The target was a tetratricopeptide repeat protein from Planctomycetaceae.

Target sequence: MAAEDQIYDEALKLKEAGDIEAAVAKWFEGIELNPNHAITHSALAVHLHRLGRKEEAVKHAKRVTEIEPNDAFSFTQLSVICQRCGLIPEAEEAMARAHMISGHRH

Starting nanobody, numbered sequentially along the chain: QVQLVESGGGLVQAGGSLRLSCVVSGSISSNVNYGWYRQAPGKQRELVAAILASGFLYYVDSVKGRFTISKDNAKKTVYLQMNSLKPEDTADYFCNLYLSGPNYLDVWGQGTQVTVSS

Backbone model:
């Protein structure tokens, strides 16, 4: 298990214990170790938005789609976060990408 | 290896409820994403609900407020609770597990049929 995966699991435990700010801080430690750790960017996108840090949330959601361009889930997440932040054209584009990827996976 | 088995489908009257289960066999990491997809005859498969390893939840607009995706890590099971069912929900429902990176997985179950009569 790589060190960034261990850090991810530690942060997840903090989140499950209800300490979202501590979880986010721990996930940032993971990104410093591996800037391309897709699941950590995904968690940051969700929880930064939850903390009201909307611009950062969008940036991390975009980063997941760059690391995982064939993962329909990454584009679905980007679409929802963009929509919640009022970025409607971006949300529509991301959902269209998610649908295209899902159709090609099967 | 890793396999998914769906259950809980069937015939139900409009307004009724069903709970779909997706049991995961094999050894998997905790960083997997799960989705429930559905496909009606002659239509493209659509993502209905997702629960990502990060805790992110997604629902397609047509099921918001009626469907709930959840997981039980101890039982290695993913659920789709479907309430207030409509004839438009009639479809074959598939569970999907996705894991990126060096231990890549993209695993599908065989599906479970849901038929909602009016």
């Amino acid at each position: 298990m790589a060190a960034e995966d261990q850090i991810y699991d530690e942060a997840l435990k903090l989140k499950e214990a209800g300490d979202i700010e501590a979880a986010v801080a721990k996930w940032f430690e993971g990104i410093e170790l591996n800037p391309n750790h897709a699941i950590t960017h995904s968690a940051l996108a969700v929880h930064l938005h939850r903390l009201g840090r909307k611009e950062e949330a969008v940036k991390h959601a975009k980063r997941v789609t760059e690391i995982e361009p064939n993962d329909a889930f990454s584009f679905t997440q980007l679409s929802v976060i963009c929509q919640r932040c009022g970025l409607i054209p971006e949300a529509e584009e991301a959902m269209a990408r998610a649908h295209m990827i899902s159709g090609h996976r099967h | 290896q890793v396999q998914l088995v769906e259950s809980g489908g069937g015939l139900v009257q409009a307004g009724g409820s069903l709970r779909l289960s997706c049991v995961v066999s094999g050894s998997i990491s905790s960083n997997v994403n799960y989705g429930w997809y559905r496909q009606a005859p002659g239509k493209q498969r659509e993502l209905v609900a997702a629960i990502l390893a990060s805790g992110f939840l997604y629902y397609v607009d047509s099921v918001k407020g009626r469907f709930t995706i959840s997981k039980d890590n101890a039982k290695k099971t993913v659920y789709l609770q479907m309430n207030s069912l409509k004839p438009e929900d009639t479809a074959d429902y598939f569970c999907n597990l996705y894991l990126s990176g060096p231990n890549y997985l993209d695993v599908w179950g065989q599906g479970t049929q849901v038929t909602v009569s009016s």

All structures were modeled, and every effect on binding is a prediction rather than a measurement.

## Step 1: A50G, Y58L and N96K

The binder bearing A50G, Y58L and N96K was predicted to stick far worse than the starting design, which remained the baseline. In CDR2, A50 had rested against target F73, and Y58 against target T76, V80 and M95. N96 in CDR3 had hydrogen-bonded to target R105. The variant could not be placed reliably. Lost nonpolar surface and a positive charge near arginine were both plausible causes.

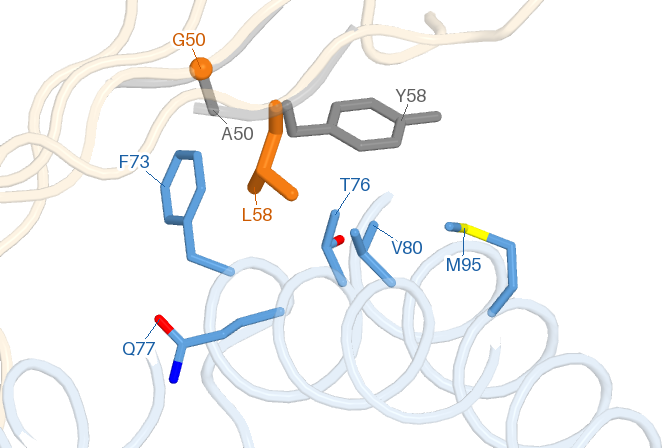
Y58L and A50G, laid onto the earlier pose near target F73, T76, V80 and M95, with old side chains gray, new ones orange and target residues blue. In every panel, a dashed line is a polar contact in that particular model; the text counts only contacts that most of the models share.

## Step 2: S100K

With S100K, the modeled complex seemed far more tightly bound. The CDR3 serine had hydrogen-bonded to target E68. Lysine gave up that bond but stayed against E68 and formed a salt bridge with target D71, suggesting that a long, positive side chain suited this acidic patch. Binder N33 also gained a hydrogen bond to D71, and binder Y37 met target F73 and S102. This variant became the baseline.

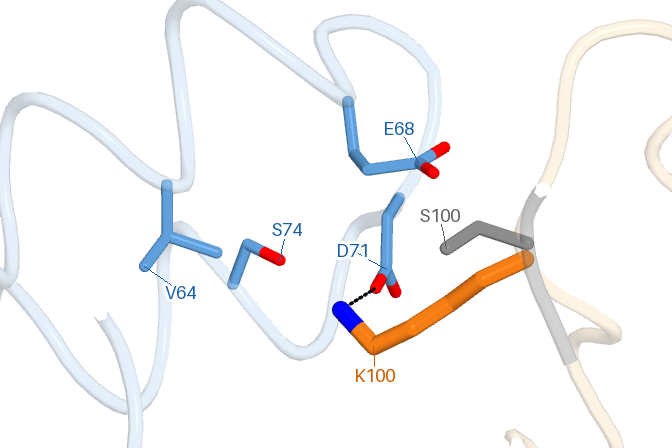
S100K with target V64, E68, D71 and S74.

## Step 3: G35Y

G35Y was flagged for a large predicted affinity loss and was not kept. The CDR1 glycine had only grazed target F73, and the tyrosine variant yielded no dependable pose. There may have been too little room for an aromatic ring at this position.

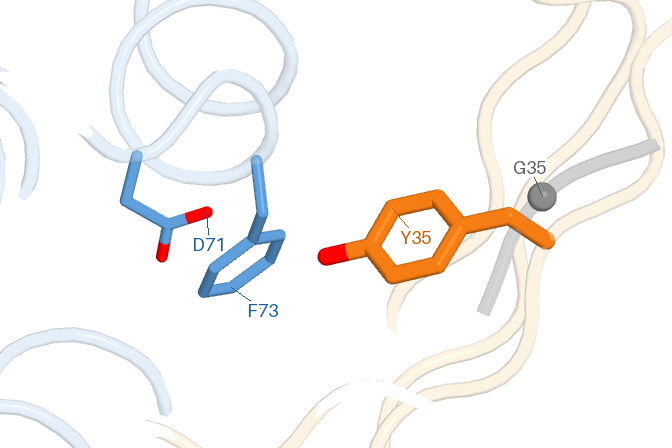
G35Y with target D71 and F73.

## Step 4: L52W

The binder bearing L52W was expected to hold the target far more weakly than the baseline, and the mutation was dropped. L52 in CDR2 had nestled against target F73 and Q77. With tryptophan, the arrangement of the complex became uncertain, possibly because the rigid ring was too large for a space that leucine fitted.

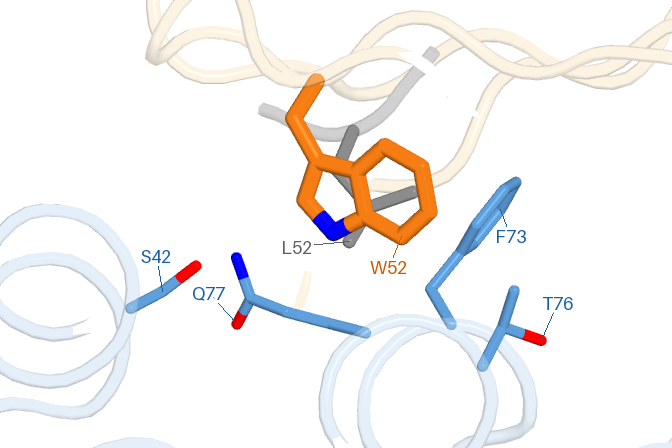
L52W with target S42, F73, T76 and Q77.

## Step 5: N31L

With N31L, the predicted complex seemed far more loosely bound, so the baseline stood. The CDR1 asparagine had just brushed target I39, whereas leucine lay against target D5, Y8 and I39. The backbones of binder A53 and S54 also gained hydrogen bonds to Y8. However, binder N33 lost its bond to target D71, and binder Y37 left target F73 and S102. These losses may have outweighed the local gain.

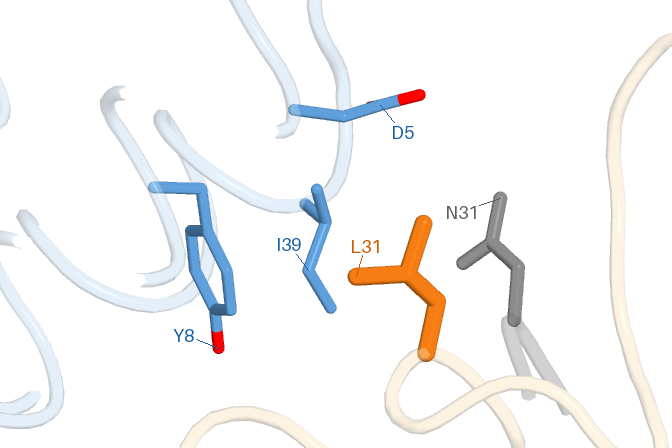
N31L with target D5, Y8 and I39.

## Step 6: N31L, G35Y and L99R

The combination of N31L, G35Y and L99R registered a large computed drop in affinity and was discarded. L31 met target D5 and Y8, and Y35 pressed against target F73. R99 in CDR3 formed a salt bridge with D5, where leucine had made no lasting contact. Yet the pose shifted, binder N33 lost target D71 and F73, and binder Y37 also lost F73. The new contacts apparently did not compensate for the rearrangement.

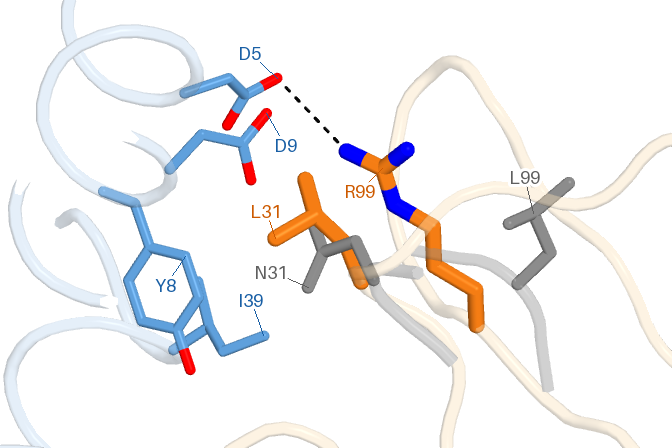
N31L and L99R with target D5, Y8, D9 and I39, with the old binder laid onto the new pose.

## Step 7: S30N, N33D and L99R

The binder bearing S30N, N33D and L99R was predicted to stick better and became the baseline. Positions 30 and 99 had no persistent target contact before or after. D33 in CDR1 stayed against target F73 but replaced a hydrogen bond to target D71 with a nearby like charge, normally a penalty. Binder Y37 lost its contacts, and binder S54 lost its bond to target S42. Meanwhile, binder K100 settled against target A38, I39 and V64. Better burial of the lysine's hydrocarbon stem might explain the gain, but no single mutation could be credited.

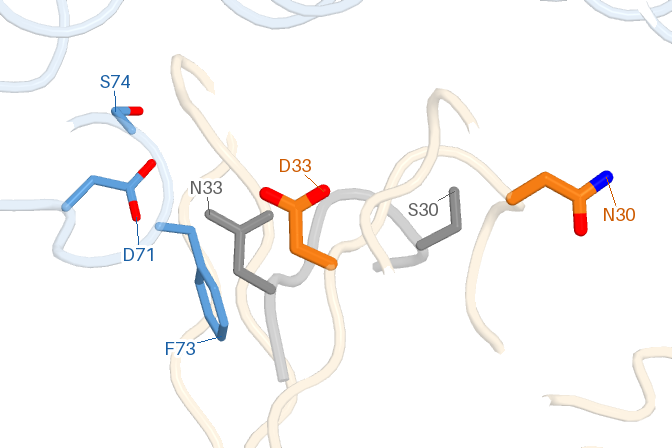
N33D and S30N with target D71, F73 and S74.

## Step 8: D33N, Y98F and K100S

With D33N, Y98F and K100S, the modeled complex seemed much looser, and none was kept. N33 removed the like charge near target D71. F98 in CDR3 stayed against target D71 and F73 and reached R105, but lacked the hydroxyl that had bonded to target E68. S100 hydrogen-bonded to E68 while giving up lysine's salt bridge and nonpolar contacts, and binder G101 and Y104 lost their bonds to E68. Given step 2, removing the lysine probably contributed.

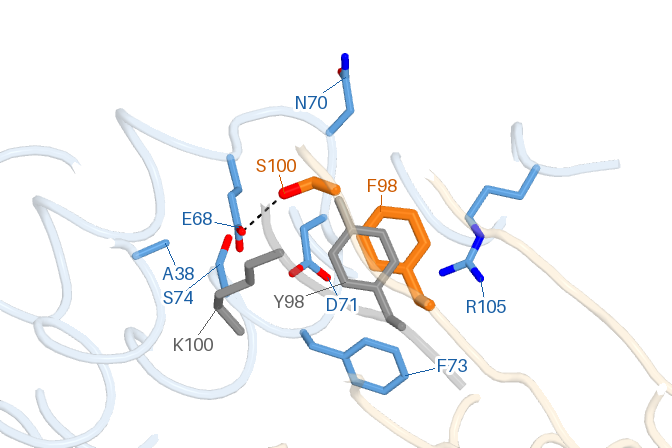
K100S and Y98F with target A38, E68, D71, F73 and R105.

## Step 9: Y34F

Y34F was flagged as making little difference to predicted affinity, and the baseline was retained. Tyrosine and phenylalanine at this CDR1 position both only skimmed target F73, so the hydroxyl appeared to add little to the interface.

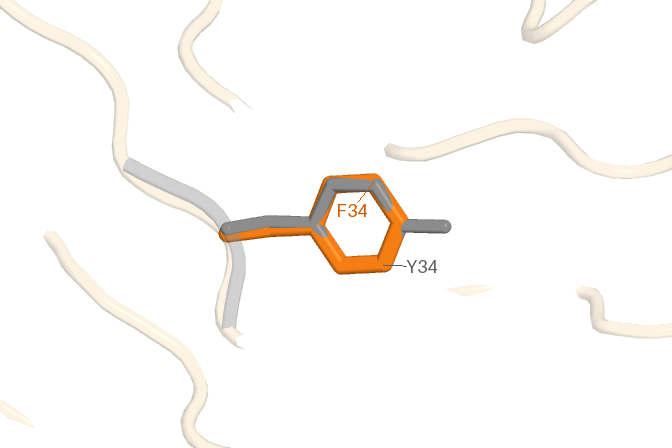
Y34F, with no target residue close enough to be drawn.

## Step 10: S54T

The binder bearing S54T was predicted to bind far worse than the baseline and was set aside. The CDR2 serine had sat against target A43, with a backbone hydrogen bond to target H47. Threonine touched target I39, S42 and A43 but lost that bond. Its extra methyl group may have nudged the loop out of position.

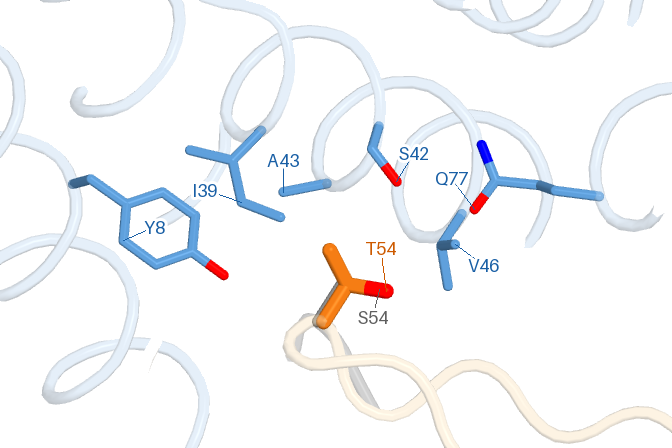
S54T with target Y8, I39, S42, A43 and V46.

## Step 11: A50W, S54R and Y58H

With A50W, S54R and Y58H, the complex was computed to be far more loosely bound, leaving the baseline unchanged. No reliable pose emerged. The mutations put bulky side chains where small ones had met target F73 and A43, and a smaller, more polar ring where tyrosine had covered target T76, V80 and M95. Any of these could have disturbed the fit of CDR2.

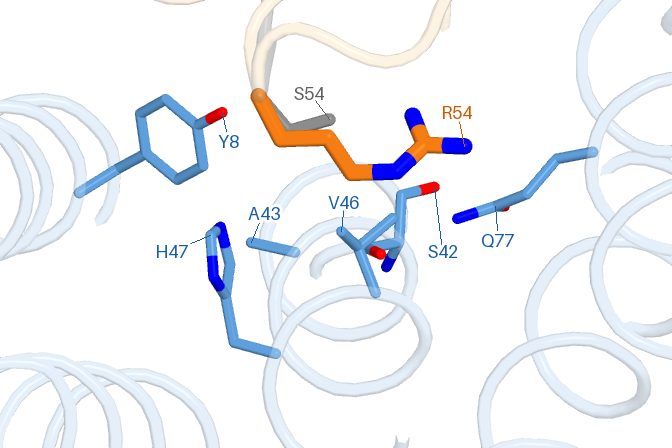
S54R with target Y8, S42, A43, V46 and H47.

## Step 12: Y98L

Y98L drew a flag for a large predicted affinity loss and was not adopted. Leucine still lay against target D71 and F73 but could not reproduce tyrosine's hydrogen bond to target E68. Binder Y104 also lost E68, and binder K100 lost target I39. Because Y104 had likewise left E68 in the variant containing Y98F, the tyrosine may have helped organize CDR3 around this glutamate.

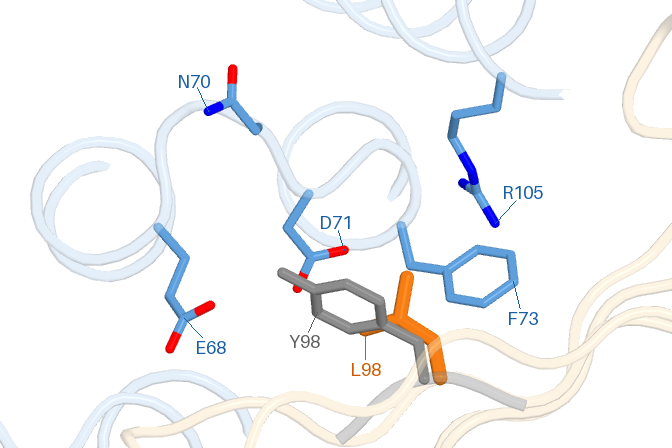
Y98L with target E68, D71, F73 and R105.

## Step 13: L52S

The binder bearing L52S was expected to stick worse than the baseline, so leucine stayed. Serine kept contact with target F73 but not Q77. Binder L47 and Y98 lost F73, although binder F56 reached it and the S54 backbone bonded to target K15. Together with L52W, this suggested a preference for a medium-sized nonpolar side chain.

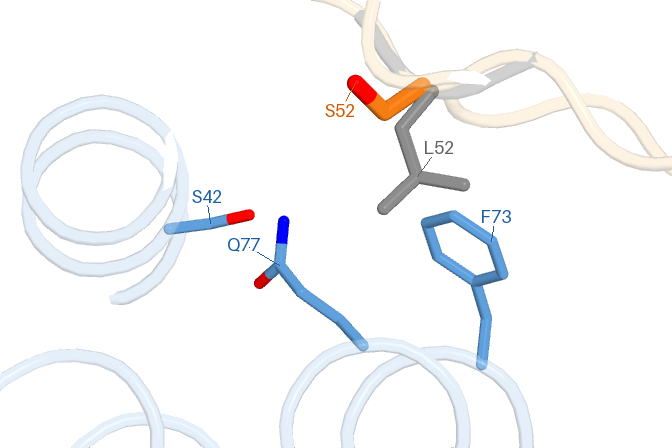
L52S with target S42, F73 and Q77.

## Step 14: G35S, S54N and G101S

With G35S, S54N and G101S, the modeled complex seemed far less tightly bound, and the set was dropped. S35 lost glycine's faint contact with target F73. N54 preserved serine's contacts and added a hydrogen bond to target S42. S101 bonded to target D5, whereas the glycine backbone had bonded to target E68. Binder K100 gained a salt bridge with E68, but binder D33 left F73 and binder L47 left target T76. The added polar contacts may have cost nonpolar fit, though no mutation was isolated.

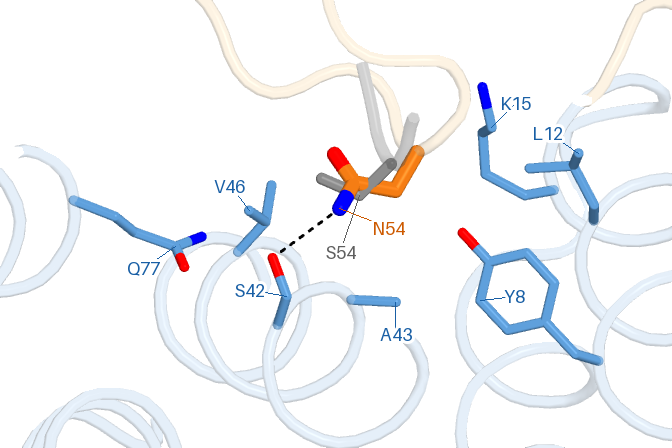
S54N with target Y8, S42, A43 and V46.

## Step 15: N31L

On the current baseline, N31L was flagged for a predicted affinity gain and was carried forward. Asparagine had only grazed target D5 and I39, while leucine fitted against both and against target Y8, with no losses elsewhere. In step 5, the same local contacts had come at the expense of the N33 bond and the Y37 contacts. Those had already disappeared in step 7, which may explain why leucine now helped.

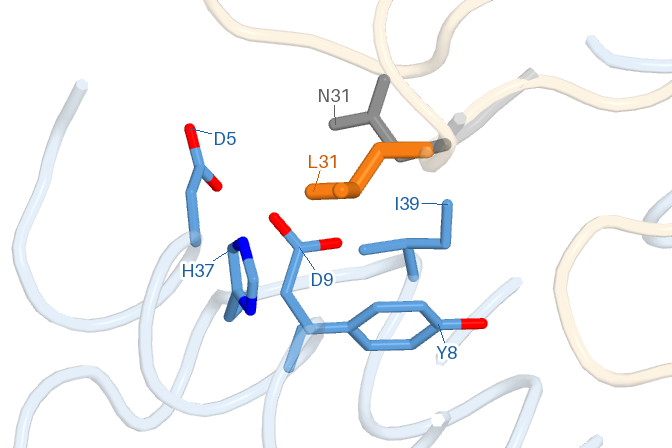
N31L with target D5, Y8 and I39.

## Step 16: Y34Q

The binder bearing Y34Q was predicted to stick about as well as the baseline, which was retained. Glutamine, like tyrosine and phenylalanine, made only marginal contact with target F73, suggesting that the interface did not need a ring here.

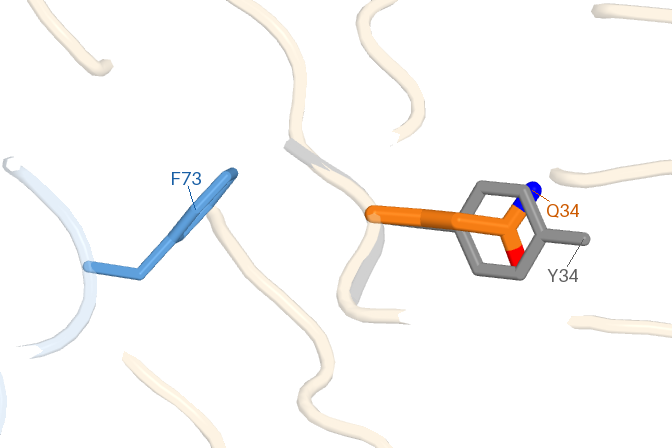
Y34Q with target F73.

## The resulting design and the target's preferences

The best design came from step 15 and carried S30N, N31L, N33D, L99R and S100K. It had a confidently modeled interface and was predicted to bind far better than the starting nanobody.

Final sequence: QVQLVESGGGLVQAGGSLRLSCVVSGSISNLVDYGWYRQAPGKQRELVAAILASGFLYYVDSVKGRFTISKDNAKKTVYLQMNSLKPEDTADYFCNLYRKGPNYLDVWGQGTQVTVSS

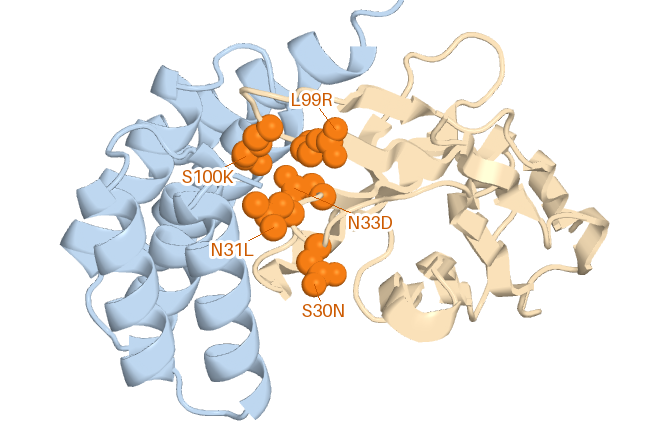
The final complex, with the target pale blue, the binder pale orange and side chains that differ from the start as orange spheres.

The predictions favored close coverage of target F73, supplied by binder D33, L47, A50, L52 and Y98. Leucine at 52 fared better than a larger or a smaller residue. The binder's aromatic F56 and Y58 covered the adjoining target surface around V46, V80 and M95, although neither was tested alone.

At the target's acidic E68 and D71, the models favored lysine at binder position 100, offering both a positive charge and a long nonpolar stem. They also favored tyrosine at 98, with binder G101 and Y104 hydrogen-bonding to E68. Binder D106 paired with target R105. Near target Y8 and I39, leucine at binder position 31 helped only once the step 7 mutations were present. Position 34 tolerated both replacements tried.

The predictions argued against tyrosine at 35, tryptophan at 52 and even the modest enlargement of S54 to threonine. More broadly, they disfavored adding local contacts at the cost of the binder's existing hold on target F73 and the acidic patch.